# Reshaping an antibody Fv against a DUF7716 protein

The surface covered by this antibody Fv lay on a DUF7716 domain-containing protein from Bacillota. It spanned helices, an adjoining loop and nearby strands, mixing acidic side chains with aromatic rings and an exposed lysine.

Target sequence: METEKYVRTPISLEQLFKLDTDMLDEHDLYAKKDIVKFDINTLVYLDDLIDVDDDTDDEIYPSFALNLNLQWLFSGQVISDIIVNTQHQLTNPTVNDYIKNFIYYHKHDCFITF

Starting Fv: VH: QVQLQESGAEVMKPGASVKISCKATGYTFDSPITEWVKQRPGHGLEWIGEIDADLGFTYYNEKFKGKATFTADTSSNTAYMQLSSLTSEDSAVYYCARRDEANQYWGQGTTLTVSS VL: DIELTQSPATLSVTPGDSVSLSCRASQSILMYLHWYQQKSHESPRLLIKYATKRMSGIPSRFSGSGSGTDFTLSINSVETEDFGMYFCQQKYTLPKTFGGGTKLEIK

Co-folded model of the target and the binder:
């Protein structure tokens, strides 16, 4: 699936892991602040890279993410790295395996060991 | 600005236990996780593990299982590490650390001296 | 556990010199390597995250490079405030591990 088609639209975690990985590092991943638990149906957003004011260290959210009051999660590169990391550990991993690693990374700032 | 304040230095005897605290103040954190790090001269930095104060999950480096125990008090925004059965090898500076999406914050360090 | 090997252990330089500090991982950690500075009697300070991303407020004379297993911290034109310990850390798999450190000292 073509990643650029889904930028600034709500996508499920299942759909996220089916996107082309080529352009993921061009974007950051965002979600609504009230998410308690991530699962296969959780909606996330790709938007522009978060910026930092050089003088104040303030984060500068892209306008779409700011207008929806989203929180930054991490770089889109992390999604590609989850896929690679999971494939290195498991034979024929499923989307659920990728989502398990996603949840772990979000919580622990580190990839899961299967 | 986020600040992590650790409890003061401790001098303990072998076999005792000690509890080190780490209180966070300042702006709201993105993550409820506190990490703990040990530093001895000649041994560098060692990651002890982490606690998620909201969910109560703990993760220990295997090297420190049975040595370190993490707890947290969300009402006071304070994390704790207890070290048990102290030996001279536990003499070190202990740091707590927390992060948000932009930065990582460290406590000032707690010096533990274990001597007979 | 992923071992990180830092070299050299000590680097003696004169202010104005340019230097490179090495960190080598025992297996690929992709870009999940971070660099810290620790001055005497201070807590560690994060300099570079994800191998190459300089933290806000860190002078541009600091830069990181590398991926996979071989990583470098470069300091262009060392200043007197730069002397101290430098550690690398991986956040690829648990336990998170640090390198043994490189001491940057005045010649």
């Amino acid at each position: 699936m073509e990643t650029e088609k889904y930028v600034r639209t709500p996508i499920s975690l299942e759909q996220l892991f089916k996107l082309d990985t080529d352009m993921l590092d061009e974007h950051d991943l965002y979600a609504k602040k009230d998410i308690v638990k991530f699962d296969i149906n959780t909606l996330v957003y790709l938007d522009d890279l978060i910026d930092v004011d050089d003088d104040t260290d303030d984060e500068i959210y892209p306008s779409f993410a700011l207008n929806l009051n989203l929180q930054w999660l991490f770089s889109g590169q992390v999604i590609s790295d989850i896929i690679v990391n999971t494939q290195h550990q498991l034979t024929n991993p499923t989307v659920n395996d990728y989502i398990k690693n996603f949840i772990y990374y979000h919580k622990h700032d580190c990839f899961i060991t299967f | 600005q986020v600040q992590l304040q650790e409890s003061g230095a401790e001098v303990m005897k072998p076999g005792a236990s000690v509890k080190i605290s780490c209180k966070a103040t300042g702006y709201t954190f993105d993550s409820p996780i506190t990490e703990w790090v040990k530093q001895r001269p000649g041994h560098g930095l060692e990651w002890i593990g982490e606690i998620d104060a909201d969910l109560g999950f703990t993760y220990y480096n295997e090297k420190f299982k049975g040595k370190a125990t993490f707890t947290a008090d969300t009402s006071s925004n304070t994390a704790y590490m207890q070290l048990s059965s102290l030996t001279s090898e536990d003499s070190a500076v202990y740091y707590c650390a927390r992060r948000d999406e932009a930065n990582q914050y460290w406590g000032q360090g707690t010096t533990l001296t274990v001597s007979s | 556990d992923i071992e990180l090997t830092q070299s050299p252990a000590t680097l003696s330089v004169t202010p104005g010199d340019s230097v490179s500090l090495s960190c080598r991982a025992s297996q690929s950690i992709l870009m999940y390597l971070h660099w810290y500075q620790q001055k005497s009697h201070e807590s560690p300070r994060l300099l570079i995250k994800y191998a190459t991303k300089r933290m806000s407020g860190i002078p541009s004379r600091f830069s990181g490079s590398g991926s996979g297993t071989d990583f470098t911290l470069s300091i262009n034109s060392v200043e007197t405030e730069d002397f101290g310990m430098y550690f690398c850390q991986q956040k690829y798999t648990l336990p998170k591990t640090f390198g043994g450190g490189t001491k940057l000292e005045i010649k």

All structures and effects described here are a structural model's predictions, plausible but untested by experiment. Antibody residues carry H: for the heavy chain or L: for the light chain, and target residues have no prefix. Numbering is sequential along each chain.

## Round 1: H:Tyr59Phe/L:Tyr32Asp

H:Tyr59 in CDR-H2 only grazed Tyr104, whereas L:Tyr32 in CDR-L1 hydrogen-bonded to Asp81 and lay against Tyr105 and Phe111. With both swapped, the variant scored far below the starting design, which remained the running best.

No reliable pose emerged. Aspartate probably hurt by removing a ring and setting a negative charge beside Asp81, although neither swap was tested alone.

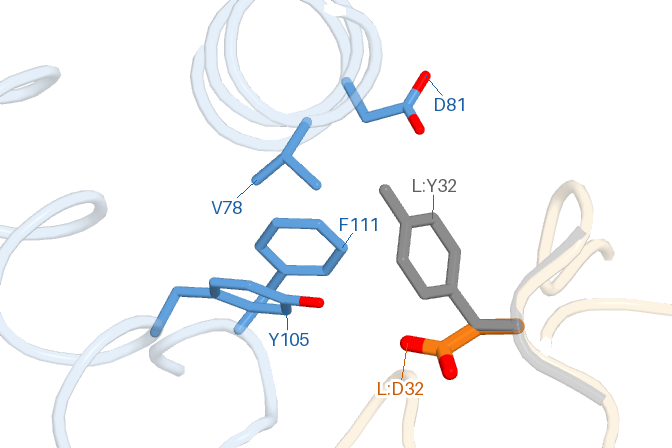
L:Tyr32Asp laid onto the earlier pose near Asp81, Tyr105 and Phe111, with the old side chain gray, the new one orange and target residues blue. Each close-up shows one of several predicted models, with close polar atoms joined by dashes; the text follows the consensus of the predictions, so the two can differ.

## Round 2: L:Ser56Gly

L:Ser56 in CDR-L2 made a hydrogen bond to Asp57. Trimming it to glycine left predicted binding about the same, and the serine was kept.

Glycine had no lasting contact, so the bond was apparently worth little, as is common when water can replace a polar partner.

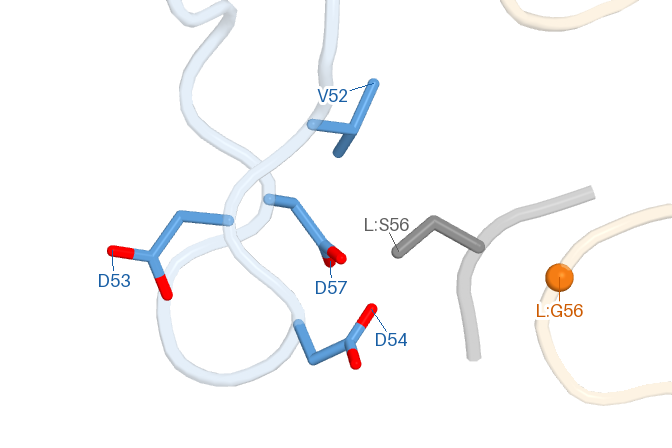
L:Ser56Gly beside Val52, Asp54 and Asp57.

## Round 3: L:Lys91Gln

In CDR-L3, L:Lys91 formed a salt bridge with Asp109. Swapping it for neutral glutamine made the modelled interaction much weaker.

The variant could not be placed with confidence. Because glutamine can still form hydrogen bonds, this single swap suggests that lysine's charge, and perhaps its reach, mattered.

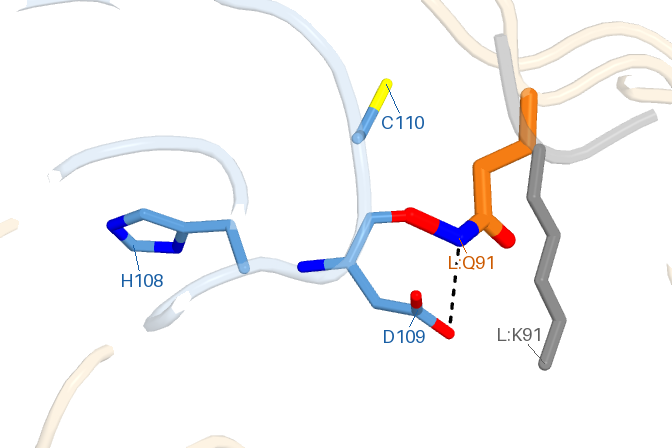
L:Lys91Gln with His108, Asp109 and Cys110.

## Round 4: H:Glu101Arg/L:Tyr32Asp/L:Leu94Gly

H:Glu101 in CDR-H3 touched Trp72 and the similarly charged Glu59, L:Tyr32 bonded to Asp81, and L:Leu94 in CDR-L3 rested on Cys110. Replacing all three was predicted to impair binding severely.

There was no trustworthy pose to inspect. Arginine might suit Glu59, but the set repeated the aspartate from round 1, making that swap a likely liability.

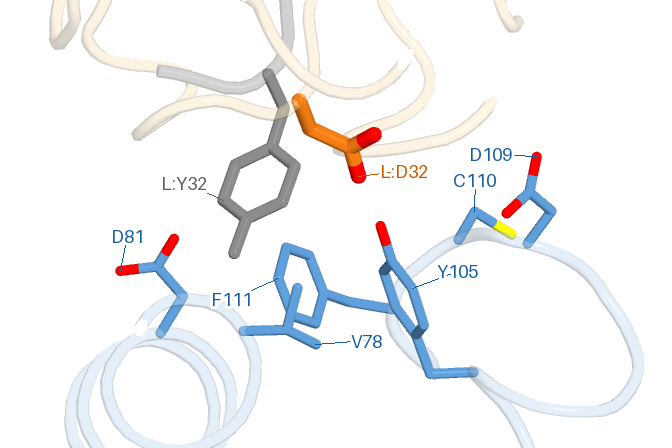
L:Tyr32Asp among Val78, Asp81, Tyr105 and Phe111.

## Round 5: H:Glu101Asn/H:Ala102Phe/L:Tyr92Phe

H:Glu101 lay against Glu59 and Trp72, while its neighbour H:Ala102 scarcely reached Glu59. L:Tyr92 in CDR-L3 hydrogen-bonded to Asn85 and held Phe111 through packing and a bond between backbones. The triple swap scored level with the running best and was set aside.

H:Asn101 still touched Trp72, and H:Phe102 spread over Ile50, Val52, Glu59 and Trp72. L:Phe92 met Asn85 and Phe111 without the hydrogen bonds, and H:Ile33 left Lys107. Gains and losses may have cancelled.

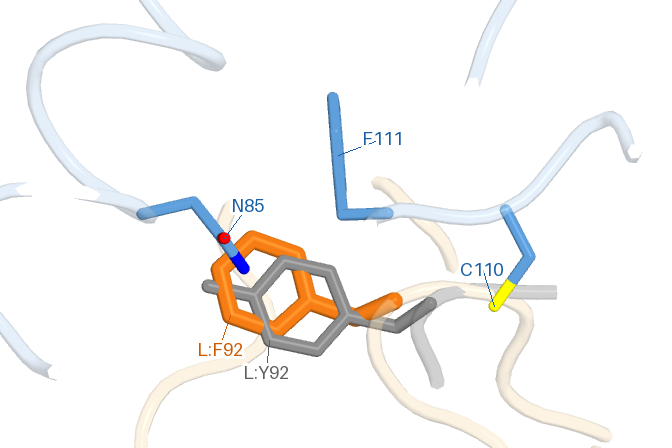
L:Tyr92Phe next to Asn85, Cys110 and Phe111.

## Round 6: H:Glu101Asp/L:Tyr92Glu/L:Leu94Phe

These swaps shortened the acid near Glu59, replaced the tyrosine on Asn85 and Phe111, and enlarged the leucine on Cys110. The modelled interaction became far weaker.

The pose was uncertain. Trading an aromatic ring for a carboxylate against an acidic target is a plausible cause, but the other swaps may have contributed.

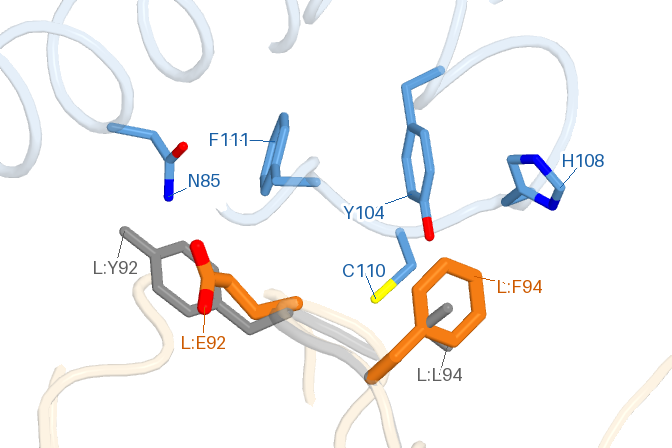
L:Tyr92Glu/L:Leu94Phe superimposed on the earlier pose, with Asn85, Tyr104, Cys110 and Phe111.

## Round 7: L:Thr93Trp

L:Thr93 in CDR-L3 brushed Cys110, Phe111 and Thr113. A tryptophan in its place scored far below the running best.

No dependable complex was found. The large indole may have disturbed the fit between CDR-L3 and the target loop: light contact does not guarantee spare room.

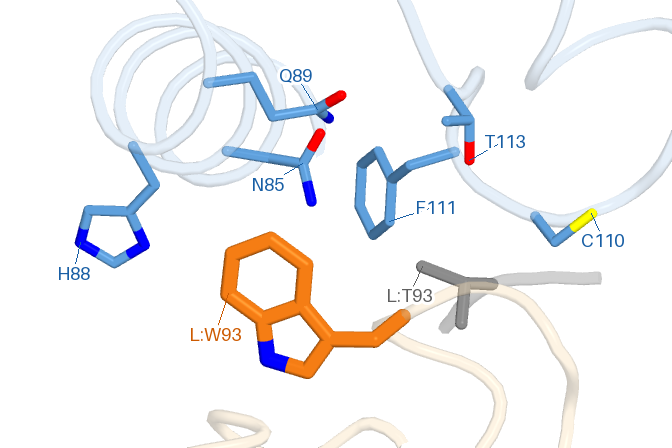
L:Thr93Trp near Gln89, Cys110, Phe111 and Thr113.

## Round 8: H:Asp52Ala/L:Tyr32Arg/L:Leu94Arg

H:Asp52 in CDR-H2 formed a salt bridge with Lys107, L:Tyr32 sat among Asp81, Tyr105 and Phe111, and L:Leu94 touched Cys110. Together, the swaps were predicted to impair binding greatly.

The new contacts could not be established. Adding positive charge apparently did not make up for removing a salt bridge and a well-seated ring.

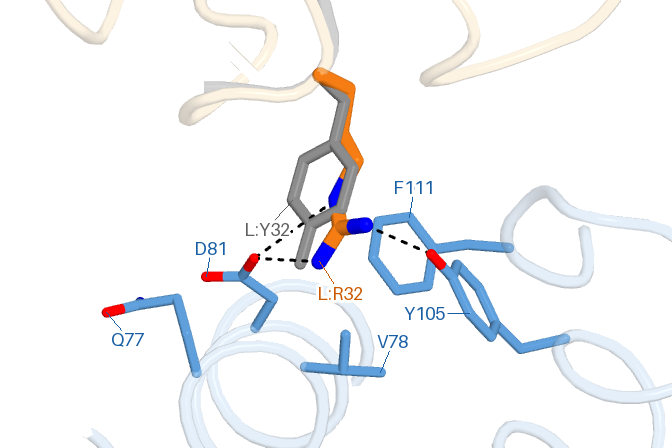
L:Tyr32Arg with Gln77, Asp81, Tyr105 and Phe111.

## Round 9: L:Leu94Lys

L:Leu94, whose only partner was Cys110, became lysine. The modelled interaction got stronger, and this variant became the running best.

Lysine kept the Cys110 contact while lying against Tyr104 and His108 and hydrogen-bonding to both. Elsewhere, L:Met31 reached Gln77. Lysine's carbon chain probably stood in for leucine, while its amino tip added polar bonds that leucine cannot make.

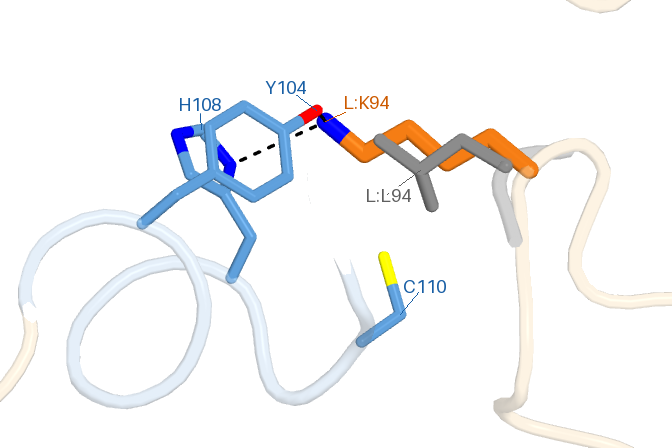
L:Leu94Lys beside Tyr104, His108 and Cys110.

## Round 10: H:Ile33Phe/H:Arg99Tyr

H:Ile33 in CDR-H1 leaned on Lys107. H:Arg99 in CDR-H3 touched Asp109 and hydrogen-bonded to the backbone of His106 and Lys107. With aromatics at both positions, the design scored far below the running best.

Its placement was unreliable. Tyrosine lacks arginine's charge and array of hydrogen-bond donors, a likely cost, though phenylalanine could also have crowded Lys107.

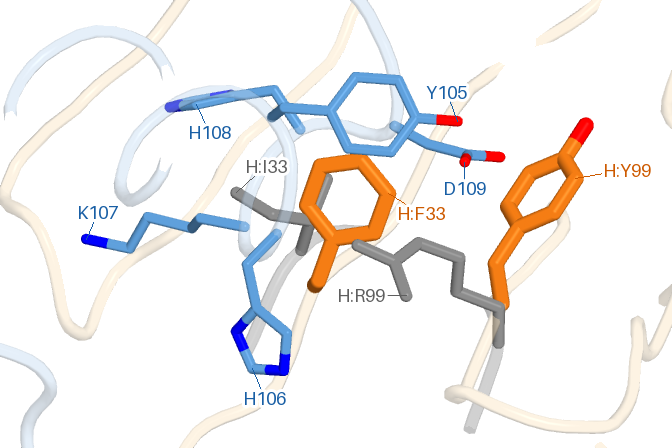
H:Ile33Phe/H:Arg99Tyr laid onto the earlier pose, with His106, Lys107 and Asp109.

## Round 11: H:Ser31Phe/H:Asn103His

H:Ser31 in CDR-H1 hydrogen-bonded to the Lys107 backbone, while H:Asn103 in CDR-H3 had no regular partner. The pair of swaps was predicted to improve binding greatly and joined L:Lys94 in the running best.

H:Phe31 settled against His106, and H:His103 made no persistent contact. Farther away, salt bridges appeared from L:Lys53 to Asp28 and from L:Arg54 to Asp57. Ring packing and these bridges may both have helped, but neither swap can take sole credit.

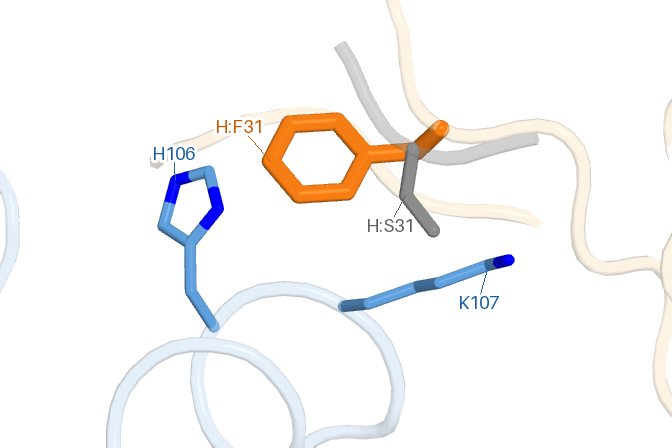
H:Ser31Phe near His106 and Lys107.

## Round 12: L:Tyr92Phe

This swap removed just the hydroxyl of L:Tyr92, the residue bonded to Asn85 and the Phe111 backbone. The modelled interaction got much weaker.

Phenylalanine touched Val84 and Asn85, with a backbone hydrogen bond to the latter, but lost Phe111. Packing also vanished between L:Tyr32 and Val78, L:Lys49 and Trp72, and L:Tyr50 and Tyr105. In this background, the small change seemingly loosened the light chain's wider fit.

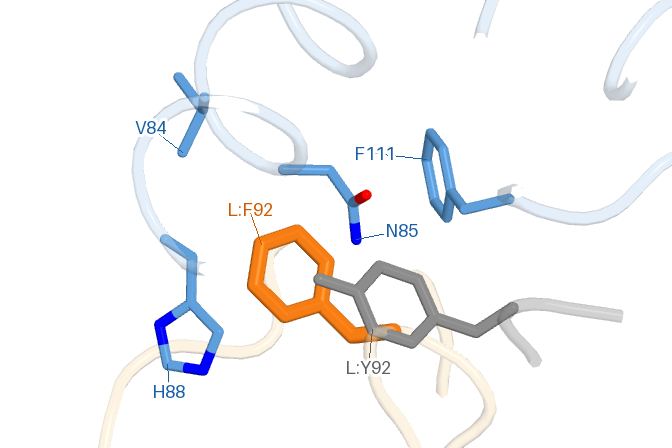
L:Tyr92Phe with Val84, Asn85, His88 and Phe111.

## Round 13: H:Phe31His/L:Thr93Trp

H:Phe31 rested on His106, and L:Thr93 skimmed Cys110, Phe111 and Thr113. Swapping both put the variant far below the running best.

Tryptophan reached Gln89 and Phe111, but histidine found no stable partner, and H:Pro32, H:Asp52 and H:Arg99 each lost a contact with Lys107. Those losses probably outweighed the new packing. The tryptophan had also been costly alone in round 7.

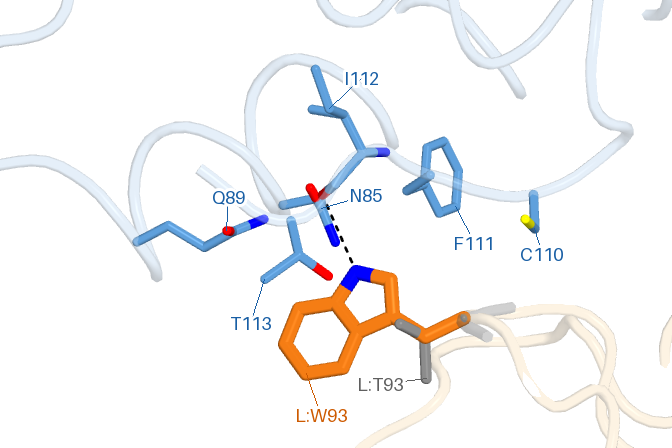
L:Thr93Trp among Asn85, Gln89, Phe111 and Thr113.

## Round 14: H:Phe31Leu/L:Arg54Phe

Leucine replaced the ring on His106, and phenylalanine replaced L:Arg54 in CDR-L2, which touched Val52 and formed salt bridges with Asp54 and Asp57. The combination was predicted to impair binding sharply.

Neither new residue held on to the target. The Fv shifted, gaining contacts such as H:Leu55 with Lys107 but losing the packing of H:Pro32, H:Ile33 and H:Asp52 there. Removing a positive charge from an acidic patch plausibly contributed.

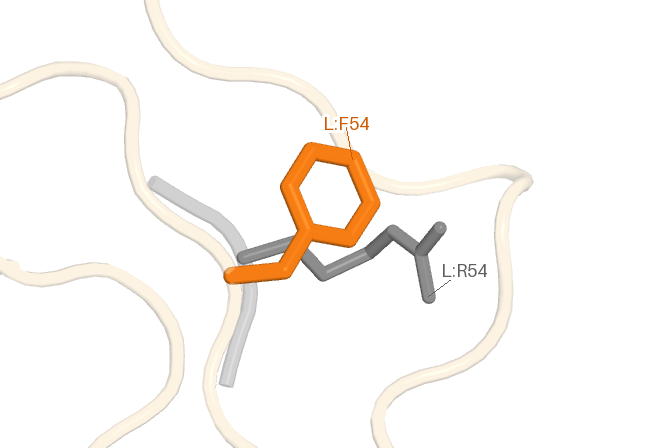
L:Arg54Phe with the old binder laid onto the new pose and no target residue close enough to draw.

## Round 15: H:Phe31Pro/H:Asp52Met/L:Ser56Phe

Before these swaps, H:Phe31 touched His106, H:Asp52 paired with Lys107, and L:Ser56 lay against Glu59. Afterwards, the modelled interaction was far weaker.

In an altered pose, proline had no lasting contact, methionine touched Lys107 without a salt bridge, and L:Phe56 met Asp54 and Asp57. New hydrogen bonds elsewhere, to Asp57 and Thr113, apparently could not offset a looser hold around His106 and Lys107.

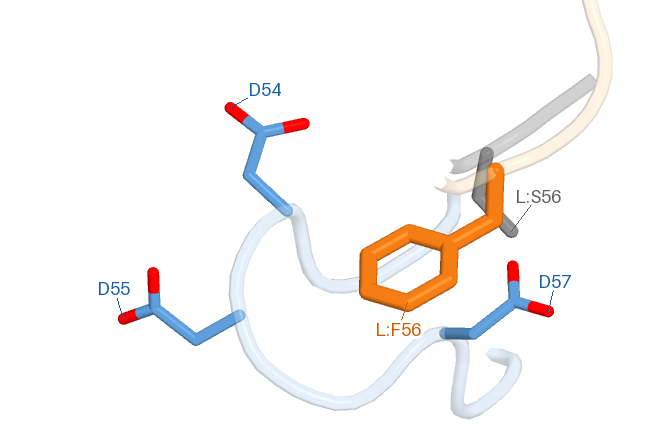
L:Ser56Phe near Asp54, Asp55 and Asp57, with the old binder laid onto the new pose.

## Round 16: H:Asp30Glu/H:Arg99Ile

H:Asp30 in CDR-H1 hardly reached Ile35, whereas H:Arg99 formed a salt bridge with Asp109 and bonded to the His106 and Lys107 backbone. The double swap scored far below the running best.

Neither replacement kept a steady contact, and the Fv moved, drawing CDR-H1 off His106 and Lys107. As in round 10, losing the arginine was the likelier cause, though it was not isolated.

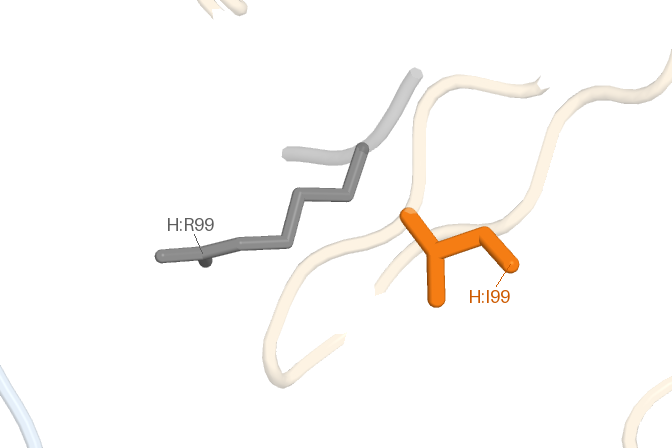
H:Arg99Ile with the old binder superimposed on the new pose and no target residue within drawing range.

## Round 17: H:Phe57Glu/H:Ala102Phe/L:Tyr92Phe

H:Phe57 in CDR-H2 by now had no consistent contact, H:Ala102 grazed Glu59 and Trp72, and L:Tyr92 held Asn85 and Phe111. These swaps were predicted to improve binding, and all were carried forward.

H:Glu57 stayed off the target, while H:Phe102 nestled against Ile50, Glu59, Tyr61 and Trp72. L:Phe92 lost the Asn85 bond but, unlike in round 12, kept its packing and backbone bond with Phe111. H:His103 gained a hydrogen bond to Glu59 and L:Gly57 one to Asp57, although H:Glu101 and H:Pro32 lost contacts. Covering the patch around Trp72 may have helped, but the same two phenylalanines brought no net gain in round 5, so context probably mattered.

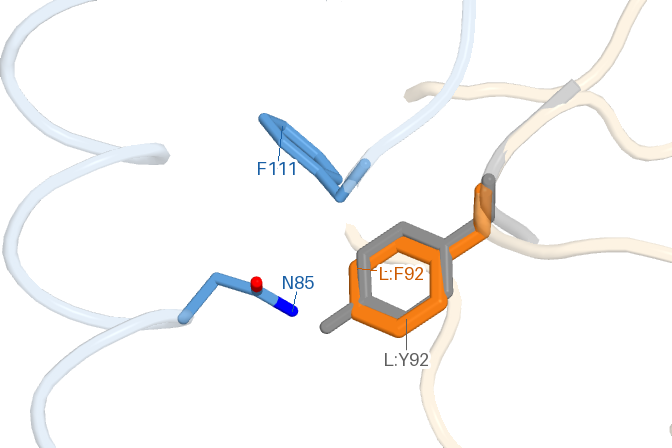
L:Tyr92Phe beside Asn85 and Phe111.

## The resulting Fv: H:Ser31Phe/H:Phe57Glu/H:Ala102Phe/H:Asn103His/L:Tyr92Phe/L:Leu94Lys

The best design overall combined the swaps of rounds 9, 11 and 17. It scored far above the starting Fv, and its interface was predicted with confidence.

Final Fv: VH: QVQLQESGAEVMKPGASVKISCKATGYTFDFPITEWVKQRPGHGLEWIGEIDADLGETYYNEKFKGKATFTADTSSNTAYMQLSSLTSEDSAVYYCARRDEFHQYWGQGTTLTVSS VL: DIELTQSPATLSVTPGDSVSLSCRASQSILMYLHWYQQKSHESPRLLIKYATKRMSGIPSRFSGSGSGTDFTLSINSVETEDFGMYFCQQKFTKPKTFGGGTKLEIK

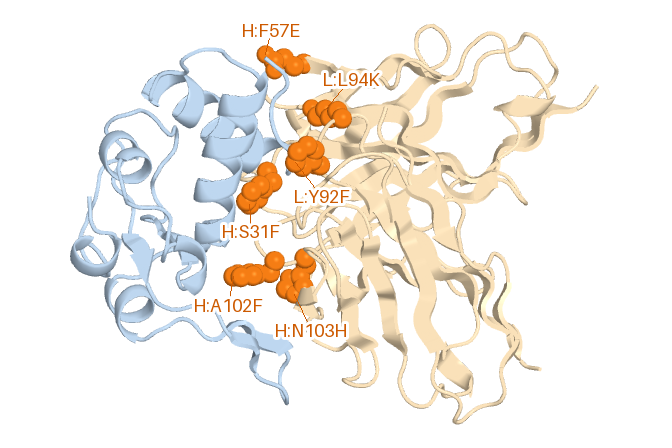
The whole final complex, with the target pale blue, the binder pale orange and side chains that differ from the start as orange spheres.

## What this target wants from a binder

The predictions favored matched charges around Lys107 to Asp109: acidic H:Asp52 facing Lys107, H:Glu50 bonded to His108, and basic H:Arg99 and L:Lys91 facing Asp109. A long, amino-tipped lysine at L:94 extended this network to Tyr104. Single swaps supported both light-chain lysines most directly.

They also favored aromatic rings, with L:Tyr32 among Asp81, Tyr105 and Phe111, a phenylalanine at H:102 near Trp72, and a ring at L:92 on Phe111. Phenylalanine at L:92 was tolerated only alongside other swaps. H:Phe31 appeared worth keeping, although it was never changed alone and its His106 contact was not among those of the final interface.

The changes to avoid, according to the predictions, were neutralizing the partners of Asp109 and placing tryptophan at L:93. Combinations that put a charge at L:32, put an acid at L:92, or removed the charge of H:Asp52 or L:Arg54 also scored poorly. New contacts were favored when the hold on Lys107 through Phe111 stayed largely intact.